Student: The target is a DUF6036 domain-containing protein from Gemmatimonadota.

Target sequence: MTDSTSRLSAVCGLLNAAGAEYVVVGGFAVALHGVIRATKDVDVLIEPSAKNAARVLSGLQGLKWGIAAELDPVALASRPITIIGDDPRVDVLTIAWSVRYADVVHTMLRTEIDGVEVPYLDLESLIRSKQTGRLQDQADVEQLEIIARLRDGPSAM

Starting minibinder: RPPRLVPAFWYRRAADGSLVQAPGFKDQRTGTLYFDVPADAEDLIGLTEEQMEELFSPEQLALLR

The predicted pose of the binder on its target:
């Protein structure tokens, strides 16, 4: 069990226990699709209501420094990016480039890590979320597109 | 069409245990995060109020408060 996946399952376990509506995006979502890369920060895209934001903060207050207990759910729900510098660091997004939670709620994938359910972006939505032009995102998209082609497979001859 | 600069809000614990909040921006094309306007930040240093109003909507500016 790697230290990185333990951080992911710890965050998701807290969010699940709080009943939060979220999906893992960013580097961990890339890793869950089979791209080998180091990633430490947990990026989550949330349903952007104040009610859900309160659930998100209620879950994340269980992290080491308890930063989320002092945050405003109305502000969290209204801001594109909130960086909670706890341990692990959790970036809470209401939009991932062009992708919103409502776009993916019916297409997101689920896996299990250490008995914890982890919802993460489907491959197409993840590629869309990384069309930023940033070099790391371009590198990720290149690898994800290879995986997409292998999953579809060439026709038998 | 997503904007290049997006509001971002950073929270951390200071050494004395107090909560530090730093409103700022993310440049989505470079991944660079700007918090407070440091003298040596290349992309956001020296923006006037007029330039900020040209780059951001009133709703985005309100989020930066």
């Amino acid at each position: 069990m790697t230290d990185s996946t333990s951080r992911l399952s710890a965050v998701c376990g807290l969010l699940n226990a709080a009943g939060a509506e979220y999906v893992v995006v960013g580097g961990f979502a890339v890793a869950l699709h089979g791209v080998i890369r180091a990633t430490k920060d947990v990026d989550v895209l949330i349903e952007p209501s104040a009610k859900n934001a309160a659930r998100v903060l209620s879950g994340l207050q269980g992290l080491k420094w308890g930063i989320a207990a002092e945050l405003d759910p109305v502000a969290l729900a209204s801001r594109p990016i909130t960086i909670i510098g706890d341990d692990p660091r959790v970036d809470v997004l209401t939009i991932a480039w062009s992708v919103r939670y409502a776009d993916v709620v019916h297409t997101m994938l689920r896996t299990e890590i250490d008995g914890v359910e982890v919802p993460y972006l489907d491959l197409e939505s993840l590629i869309r979320s990384k069309q930023t032009g940033r070099l790391q995102d371009q590198a990720d998209v290149e690898q994800l597109e290879i995986i997409a082609r292998l999953r579809d497979g060439p026709s038998a001859m | 069409r997503p904007p290049r600069l997006v509001p971002a809000f950073w929270y951390r614990r200071a050494a004395d245990g107090s909560l530090v909040q730093a409103p700022g921006f993310k440049d989505q094309r470079t991944g660079t995060l700007y918090f407070d306007v440091p003298a040596d930040a290349e992309d956001l240093i020296g923006l006037t109020e007029e330039q900020m109003e040209e780059l951001f909507s009133p709703e985005q500016l309100a989020l930066l408060r």

Tutor: The structures and the changes in binding are all computed, and none has been checked by measurement.

Student: What does L61I do? The binder's L61 lies in its second helix and has no lasting contact with the target.

Tutor: Predicted binding is essentially unchanged. I61 stays off the target too, so this exchange of similar hydrophobic residues probably goes unnoticed at the interface. The starting design remains the incumbent, the best so far.

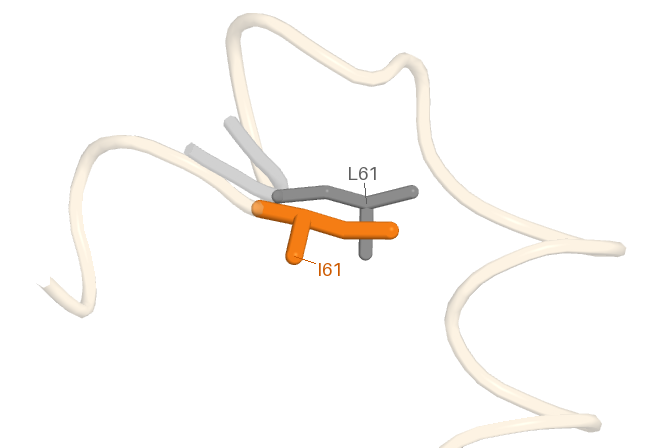
L61I, with no target residue close enough to draw; close-ups show old side chains in gray, new ones in orange and target residues in blue. These views use one predicted model apiece and draw its polar contacts as dashes; the text counts only contacts that most of the models share.

Student: And P2F/F9Y/F35M? Binder P2 rests on target W97 and S98. F9, in the binder's first strand, lies against target R79 and forms backbone hydrogen bonds with I81 and I83. F35, in the third strand, grazes that same I83.

Tutor: Computed binding goes down, and the variant is dropped. Its placement on the target is too uncertain to read contacts from, and no single mutation can be blamed.

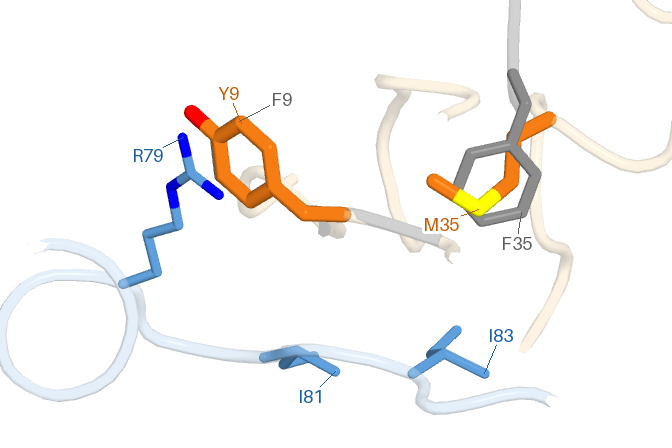
F9Y and F35M, with target R79, I81 and I83.

Student: What about D40G, in a binder loop that makes no regular contact there?

Tutor: It is predicted to strengthen binding and becomes the incumbent. G40 stays clear of the target as well. Elsewhere, binder K26 approaches target R134, but two positive charges hardly explain a gain. Glycine may let the loop bend more comfortably, or shedding a negative charge may help.

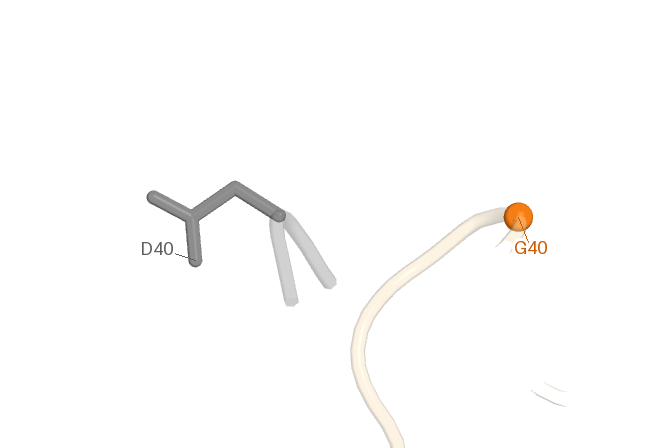
D40G, with the old binder laid onto the new pose and no target residue close enough to draw.

Student: Now F9W, where the binder's phenylalanine meets target R79 and pairs its backbone with I81 and I83?

Tutor: This ranks lower than the incumbent, and no dependable binding arrangement emerges. An aromatic ring can suit arginine's flat, charged end, but the larger indole may be harder to accommodate in this particular design.

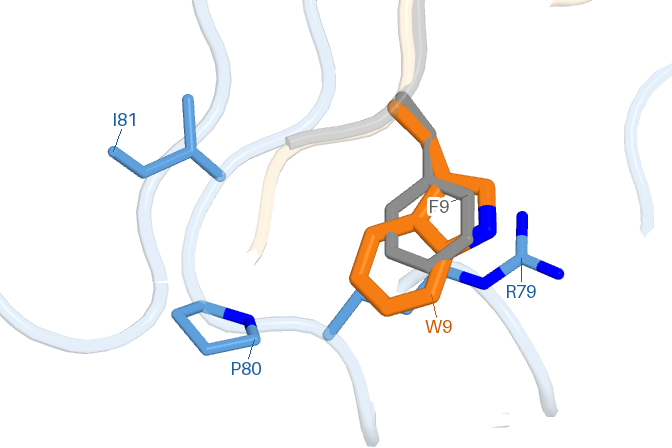
F9W, with target R79, P80 and I81.

Student: How does K26S fare? Binder K26, in the second strand, leans on target I81 and sits near the like charge of R134.

Tutor: It is expected to reduce affinity, and the new contacts are uncertain. Lysine's long hydrocarbon stem can cover an isoleucine, which serine is too short to do. That cover may be worth more than relief from the repulsion.

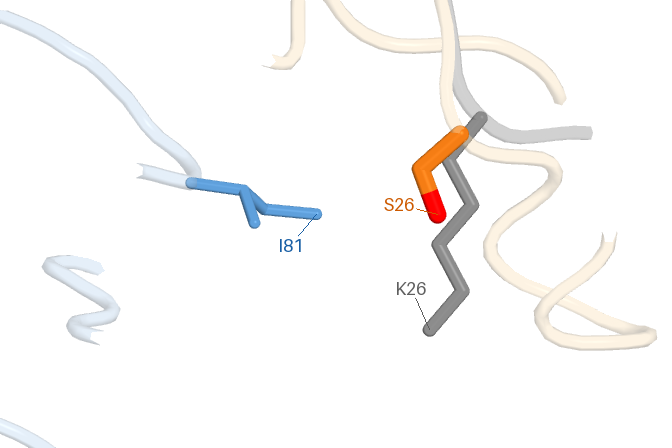
K26S, with target I81.

Student: Then R13K. The binder's R13, in the first strand, hydrogen-bonds to the backbone of target W65 and G66, lies against W65 and I67, and forms a salt bridge with E70.

Tutor: The lysine variant is a poorer predicted binder, with no reliable pose. Charge alone seems insufficient. Arginine's broad guanidinium group can probably serve the backbone and the glutamate at once, a harder task for lysine's single amine.

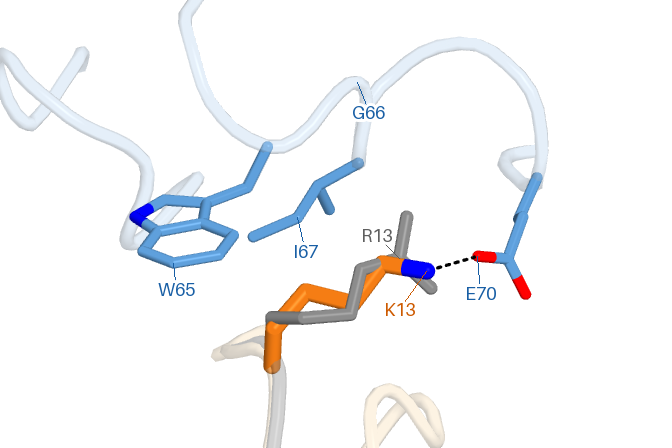
R13K, with target W65, G66, I67 and E70.

Student: What happens with P2K? This proline, near the binder's N-terminus, sits against target W97.

Tutor: Computed binding falls sharply, and where the binder sits becomes unclear. Proline rings often stack well on tryptophan, and they stiffen the chain. A flexible, charged lysine plausibly gives up both advantages.

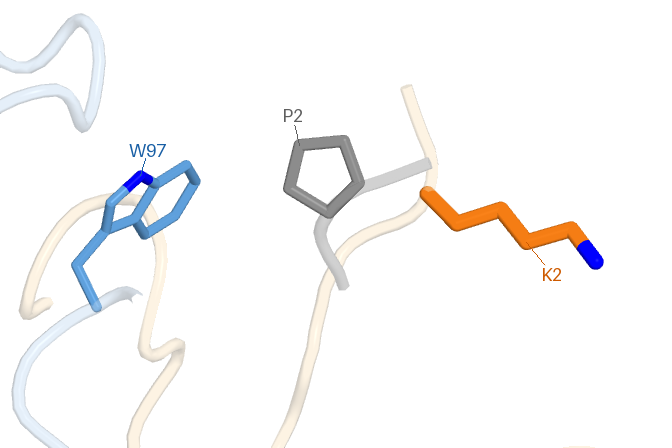
P2K laid onto the earlier design's pose, with target W97.

Student: Binder Q28, in a loop, also touches target W97. What about Q28V?

Tutor: That is predicted to weaken binding greatly, and its contacts can't be trusted. Valine is more hydrophobic, but also shorter and branched near the backbone, so it may fail to lie along the indole as glutamine can.

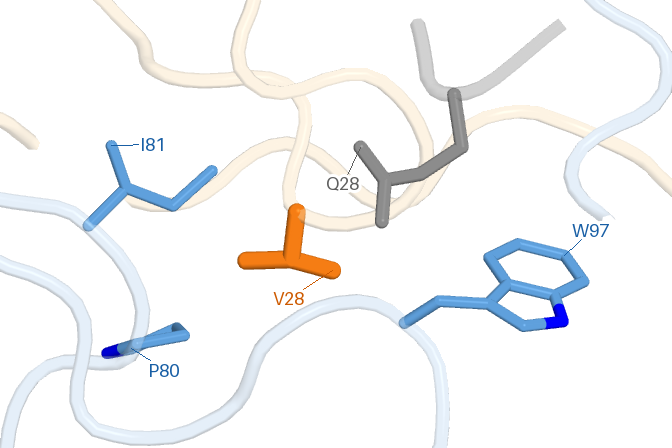
Q28V laid onto the earlier design's pose, with target P80, I81 and W97.

Student: Next is F9Y/Y11W/R29Y. Binder F9 has its contacts with target R79, I81 and I83. Y11, on the same strand, nestles against target L71 and T82, hydrogen-bonds to R79, and pairs its backbone with I83 and G85. Binder R29, in a loop, brushes target T132, G133 and R134.

Tutor: It ranks far lower, with no convincing placement. Tryptophan at 11 adds bulk and lacks tyrosine's hydroxyl, which could disturb the bond to target R79, though either of the other mutations might be responsible.

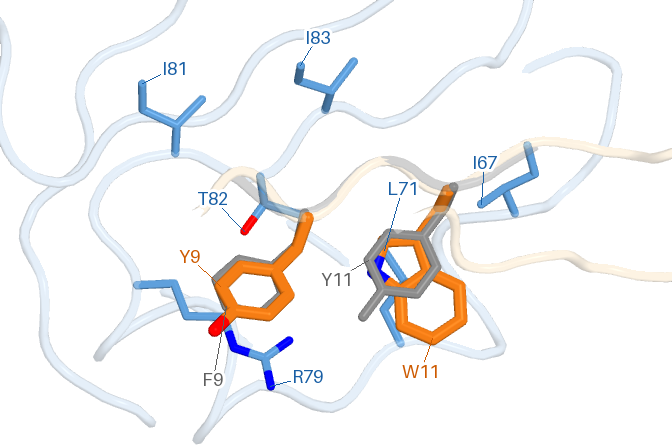
Y11W and F9Y, with target I67, L71, R79, I81, T82 and I83.

Student: And A8E/F9M/R13Q, all in the binder's first strand? A8 touches target I81, F9 meets R79, I81 and I83, and R13 engages W65, G66, I67 and E70.

Tutor: Expected affinity drops steeply, and the pose is unresolved. The variant puts a charge beside a hydrophobic contact, removes an aromatic ring and gives up the partner for target E70. Each could hurt, but their shares can't be separated.

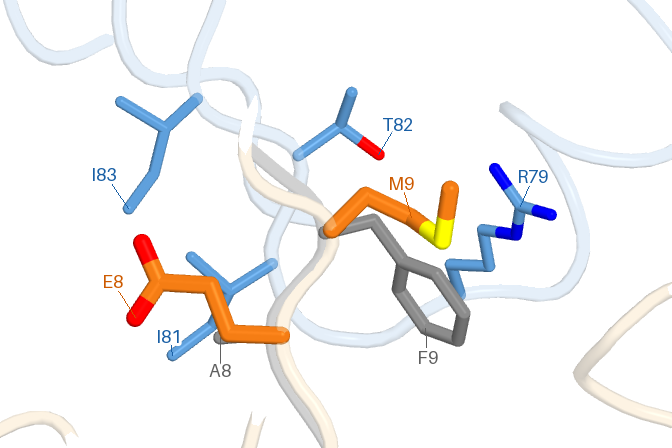
F9M and A8E laid onto the earlier design's pose, with target R79, I81, T82 and I83.

Student: What does Q28P do to the binder glutamine that rests on target W97?

Tutor: Computed binding goes down, again without a trustworthy pose. Proline restricts the loop and, like valine, has less reach than glutamine. Both results suggest that length matters here.

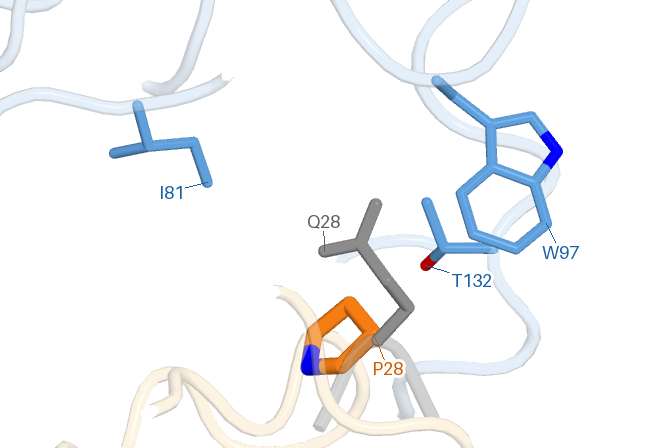
Q28P, with target I81, W97 and T132.

Student: How about W10R? Binder W10, in the first strand, lies over target I83.

Tutor: It is expected to enhance affinity, so the incumbent now carries D40G/W10R. R10 still covers target I83, presumably with its hydrocarbon stem, so a large ring appears unnecessary. No new salt bridge accounts for the gain. Like D40G, it makes the binder more positive, but that link is speculative.

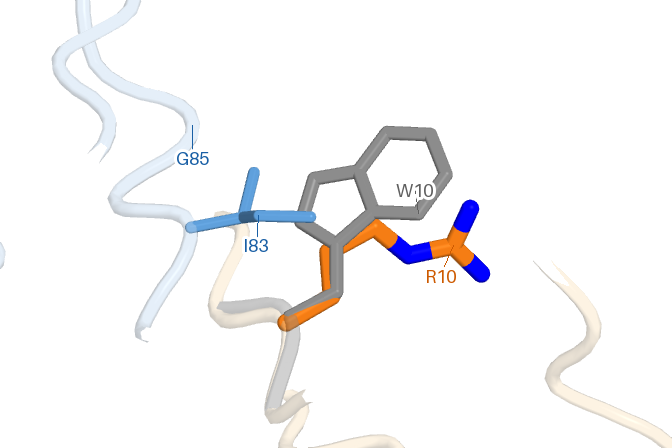
W10R, with target I83 and G85.

Student: Now F9W/F35L/L55R. Binder F9 adjoins target R79 and bonds to the backbone of I81 and I83, F35 skims I83, and L55, in the first helix, has no settled target contact.

Tutor: This is a much poorer predicted binder. W9 keeps phenylalanine's contacts, L35 loses touch with the target, and R55 gains no partner. Binder P7 also comes away from target P80. The strand may have shifted, though which mutation would cause that is unclear.

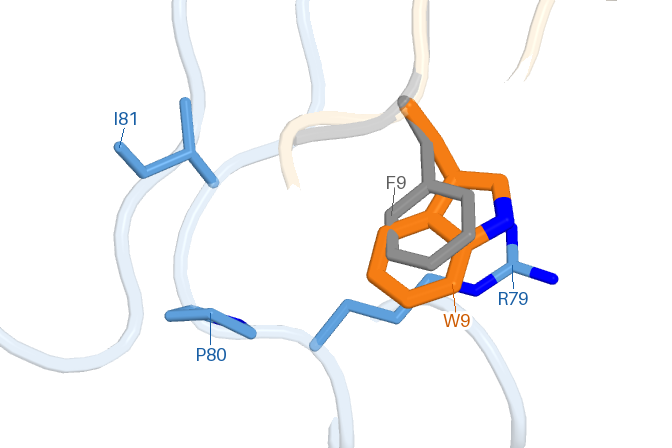
F9W in the F9W/F35L/L55R variant, with target R79, P80 and I81.

Student: What about F9W alone, now that the binder has R10? F9 still meets target R79, I81 and I83.

Tutor: It ranks far below the incumbent. Yet W9 still lies against target R79 and retains the backbone bonds to I81 and I83, so the contacts don't explain the loss.

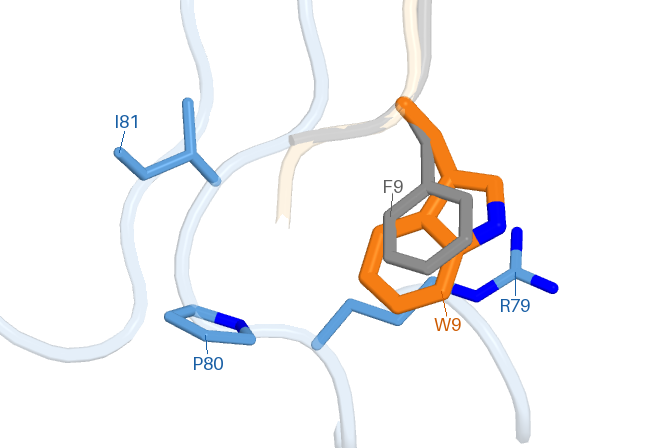
F9W next to target R79, P80 and I81.

Student: And F35R, where the binder's ring only just reaches target I83?

Tutor: Predicted binding weakens greatly, and the binder's position is in doubt. Such a light contact seems too little to account for that. F35 may also support the binder's own fold, a role poorly suited to a charged residue.

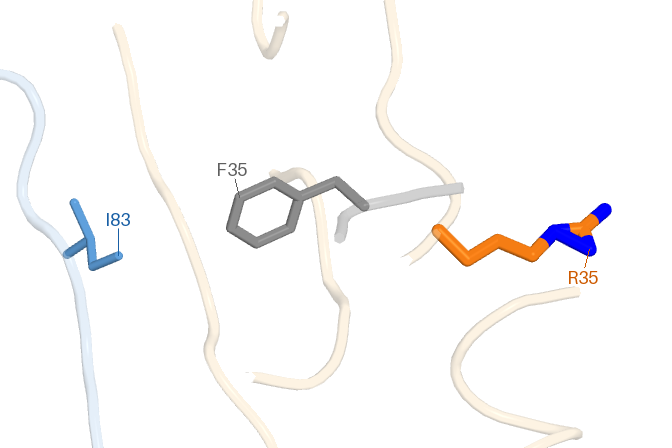
F35R, with target I83.

Student: Then F9Y/R10E/F35L. Binder F9 contacts target R79, I81 and I83, while R10 covers I83 and F35 lightly touches it.

Tutor: Computed binding goes down a long way. Y9 and E10 preserve their predecessors' contacts, while L35 no longer reaches the target. Reversing the charge at 10 or shrinking residue 35 could matter, but neither is isolated, and nor is the added hydroxyl at 9.

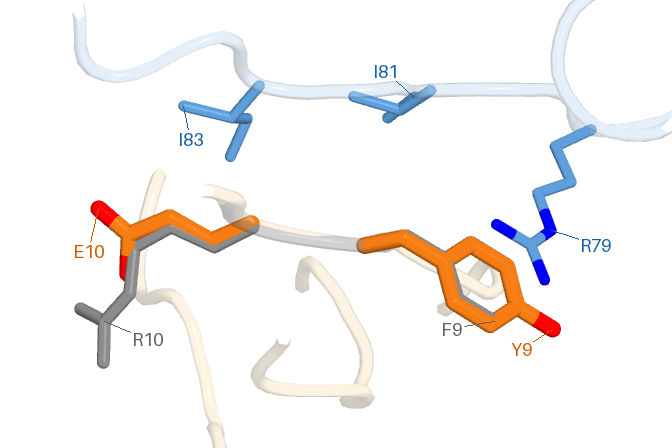
F9Y and R10E, with target R79, I81 and I83.

Student: What of P7K/R13V/Q21G? Binder P7 sits against target P80. R13 bonds to the backbone of target W65 and G66, touches I67 and pairs with E70. Q21, in the binder's second strand, grazes target R79.

Tutor: The variant is expected to reduce affinity severely, and its contacts are unreadable. Valine can't reproduce arginine's polar bonds, which fits the other losses involving position 13. Removing the proline or loosening a strand with glycine could also contribute.

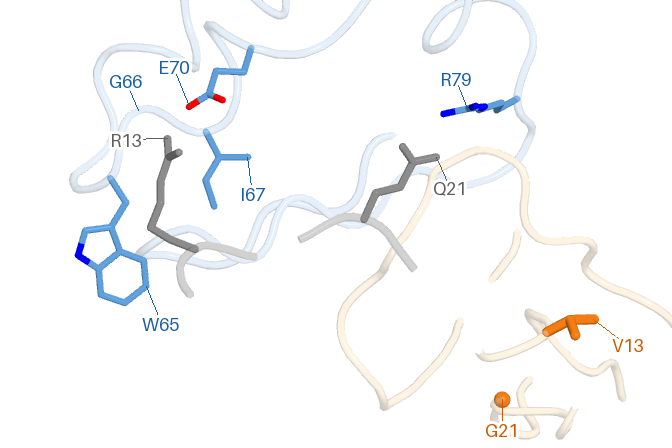
R13V and Q21G laid onto the earlier design's pose, with target W65, G66, I67, E70 and R79.

Student: How does F9W/V37D/E42D do? Binder F9 meets target R79, I81 and I83, while V37 and E42 are loop residues without a persistent target contact.

Tutor: It is predicted to strengthen binding greatly and becomes the incumbent. W9 keeps the same contacts, D37 stays off the target, and D42 brushes target K40. The binder's unchanged D43 now forms a salt bridge with target R89, while also approaching the like charge of target D41.

Since F9W alone ranks far lower on the same background, the gain appears to need one or both loop mutations. They may reposition D43, but we can't tell which matters or whether tryptophan helps in their company.

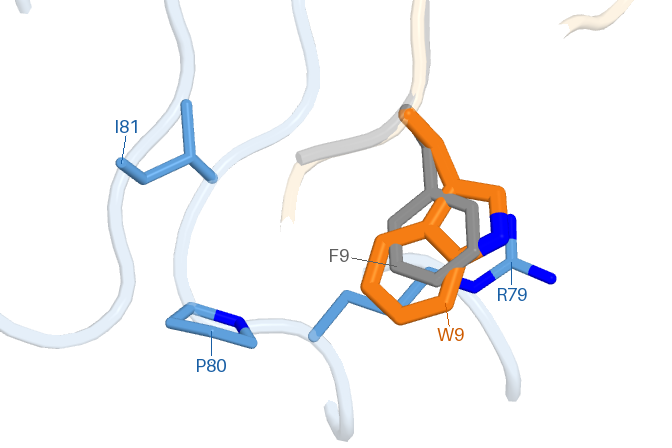
F9W in the F9W/V37D/E42D variant, with target R79, P80 and I81.

Student: And A15D, at a binder loop position with no consistent target contact?

Tutor: Computed binding holds about level, so the incumbent stays. D15 finds no partner on the target, and its charge probably just faces solvent.

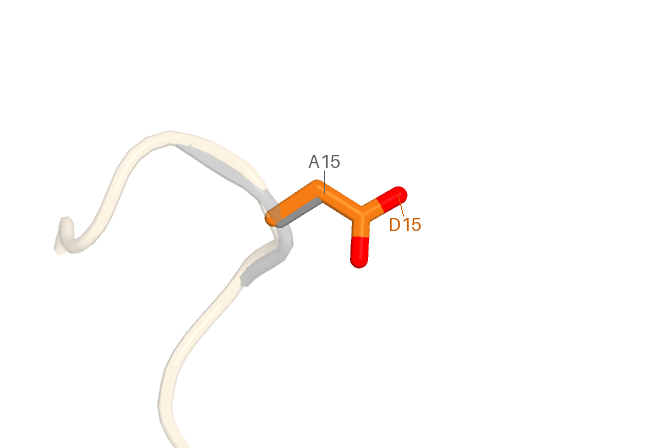
A15D, with no target residue close enough to draw.

Student: Which design comes out best overall?

Tutor: The one carrying F9W/W10R/V37D/D40G/E42D. It is a far better predicted binder than the start, and its interface is modelled with confidence.

Final sequence: RPPRLVPAWRYRRAADGSLVQAPGFKDQRTGTLYFDDPAGADDLIGLTEEQMEELFSPEQLALLR

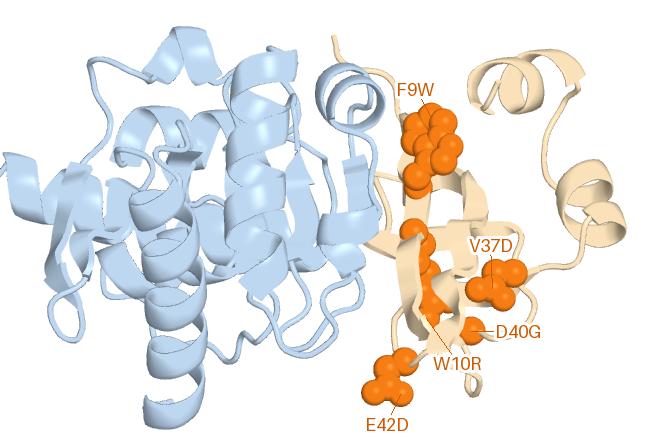
The whole final complex, with the target pale blue, the binder pale orange and side chains that differ from the start as orange spheres.

Student: So what does this target want from a binder?

Tutor: The predictions favor a strand that pairs with the target's backbone at I81, I83 and G85 through binder positions 9 and 11. Position 9 carries an aromatic ring against target R79, though tryptophan ranks higher only alongside V37D/E42D. Tyrosine at 11 combines a ring for target L71 and T82 with a hydrogen bond to R79. Arginine is preferred over lysine at 13, facing target W65 and E70, and over tryptophan at 10.

Around that strand, the models favor nonpolar cover for the target's isoleucines: binder V6, A8 and the stem of K26 on I81, and L33, F35 and the stem of R10 on I83. Target W97 is best served, among the residues tried, by binder P2 and Q28. The binder loop with D37, G40 and D42 is also favored, with D43 reaching target R89, although the mutated residues themselves hardly touch the target.

The predictions argue against shortening binder K26 or Q28, replacing R13, or putting a positive charge at 2 or 35. They also warn against judging a mutation apart from its background, since F9W lowers computed binding on its own yet belongs to the best design.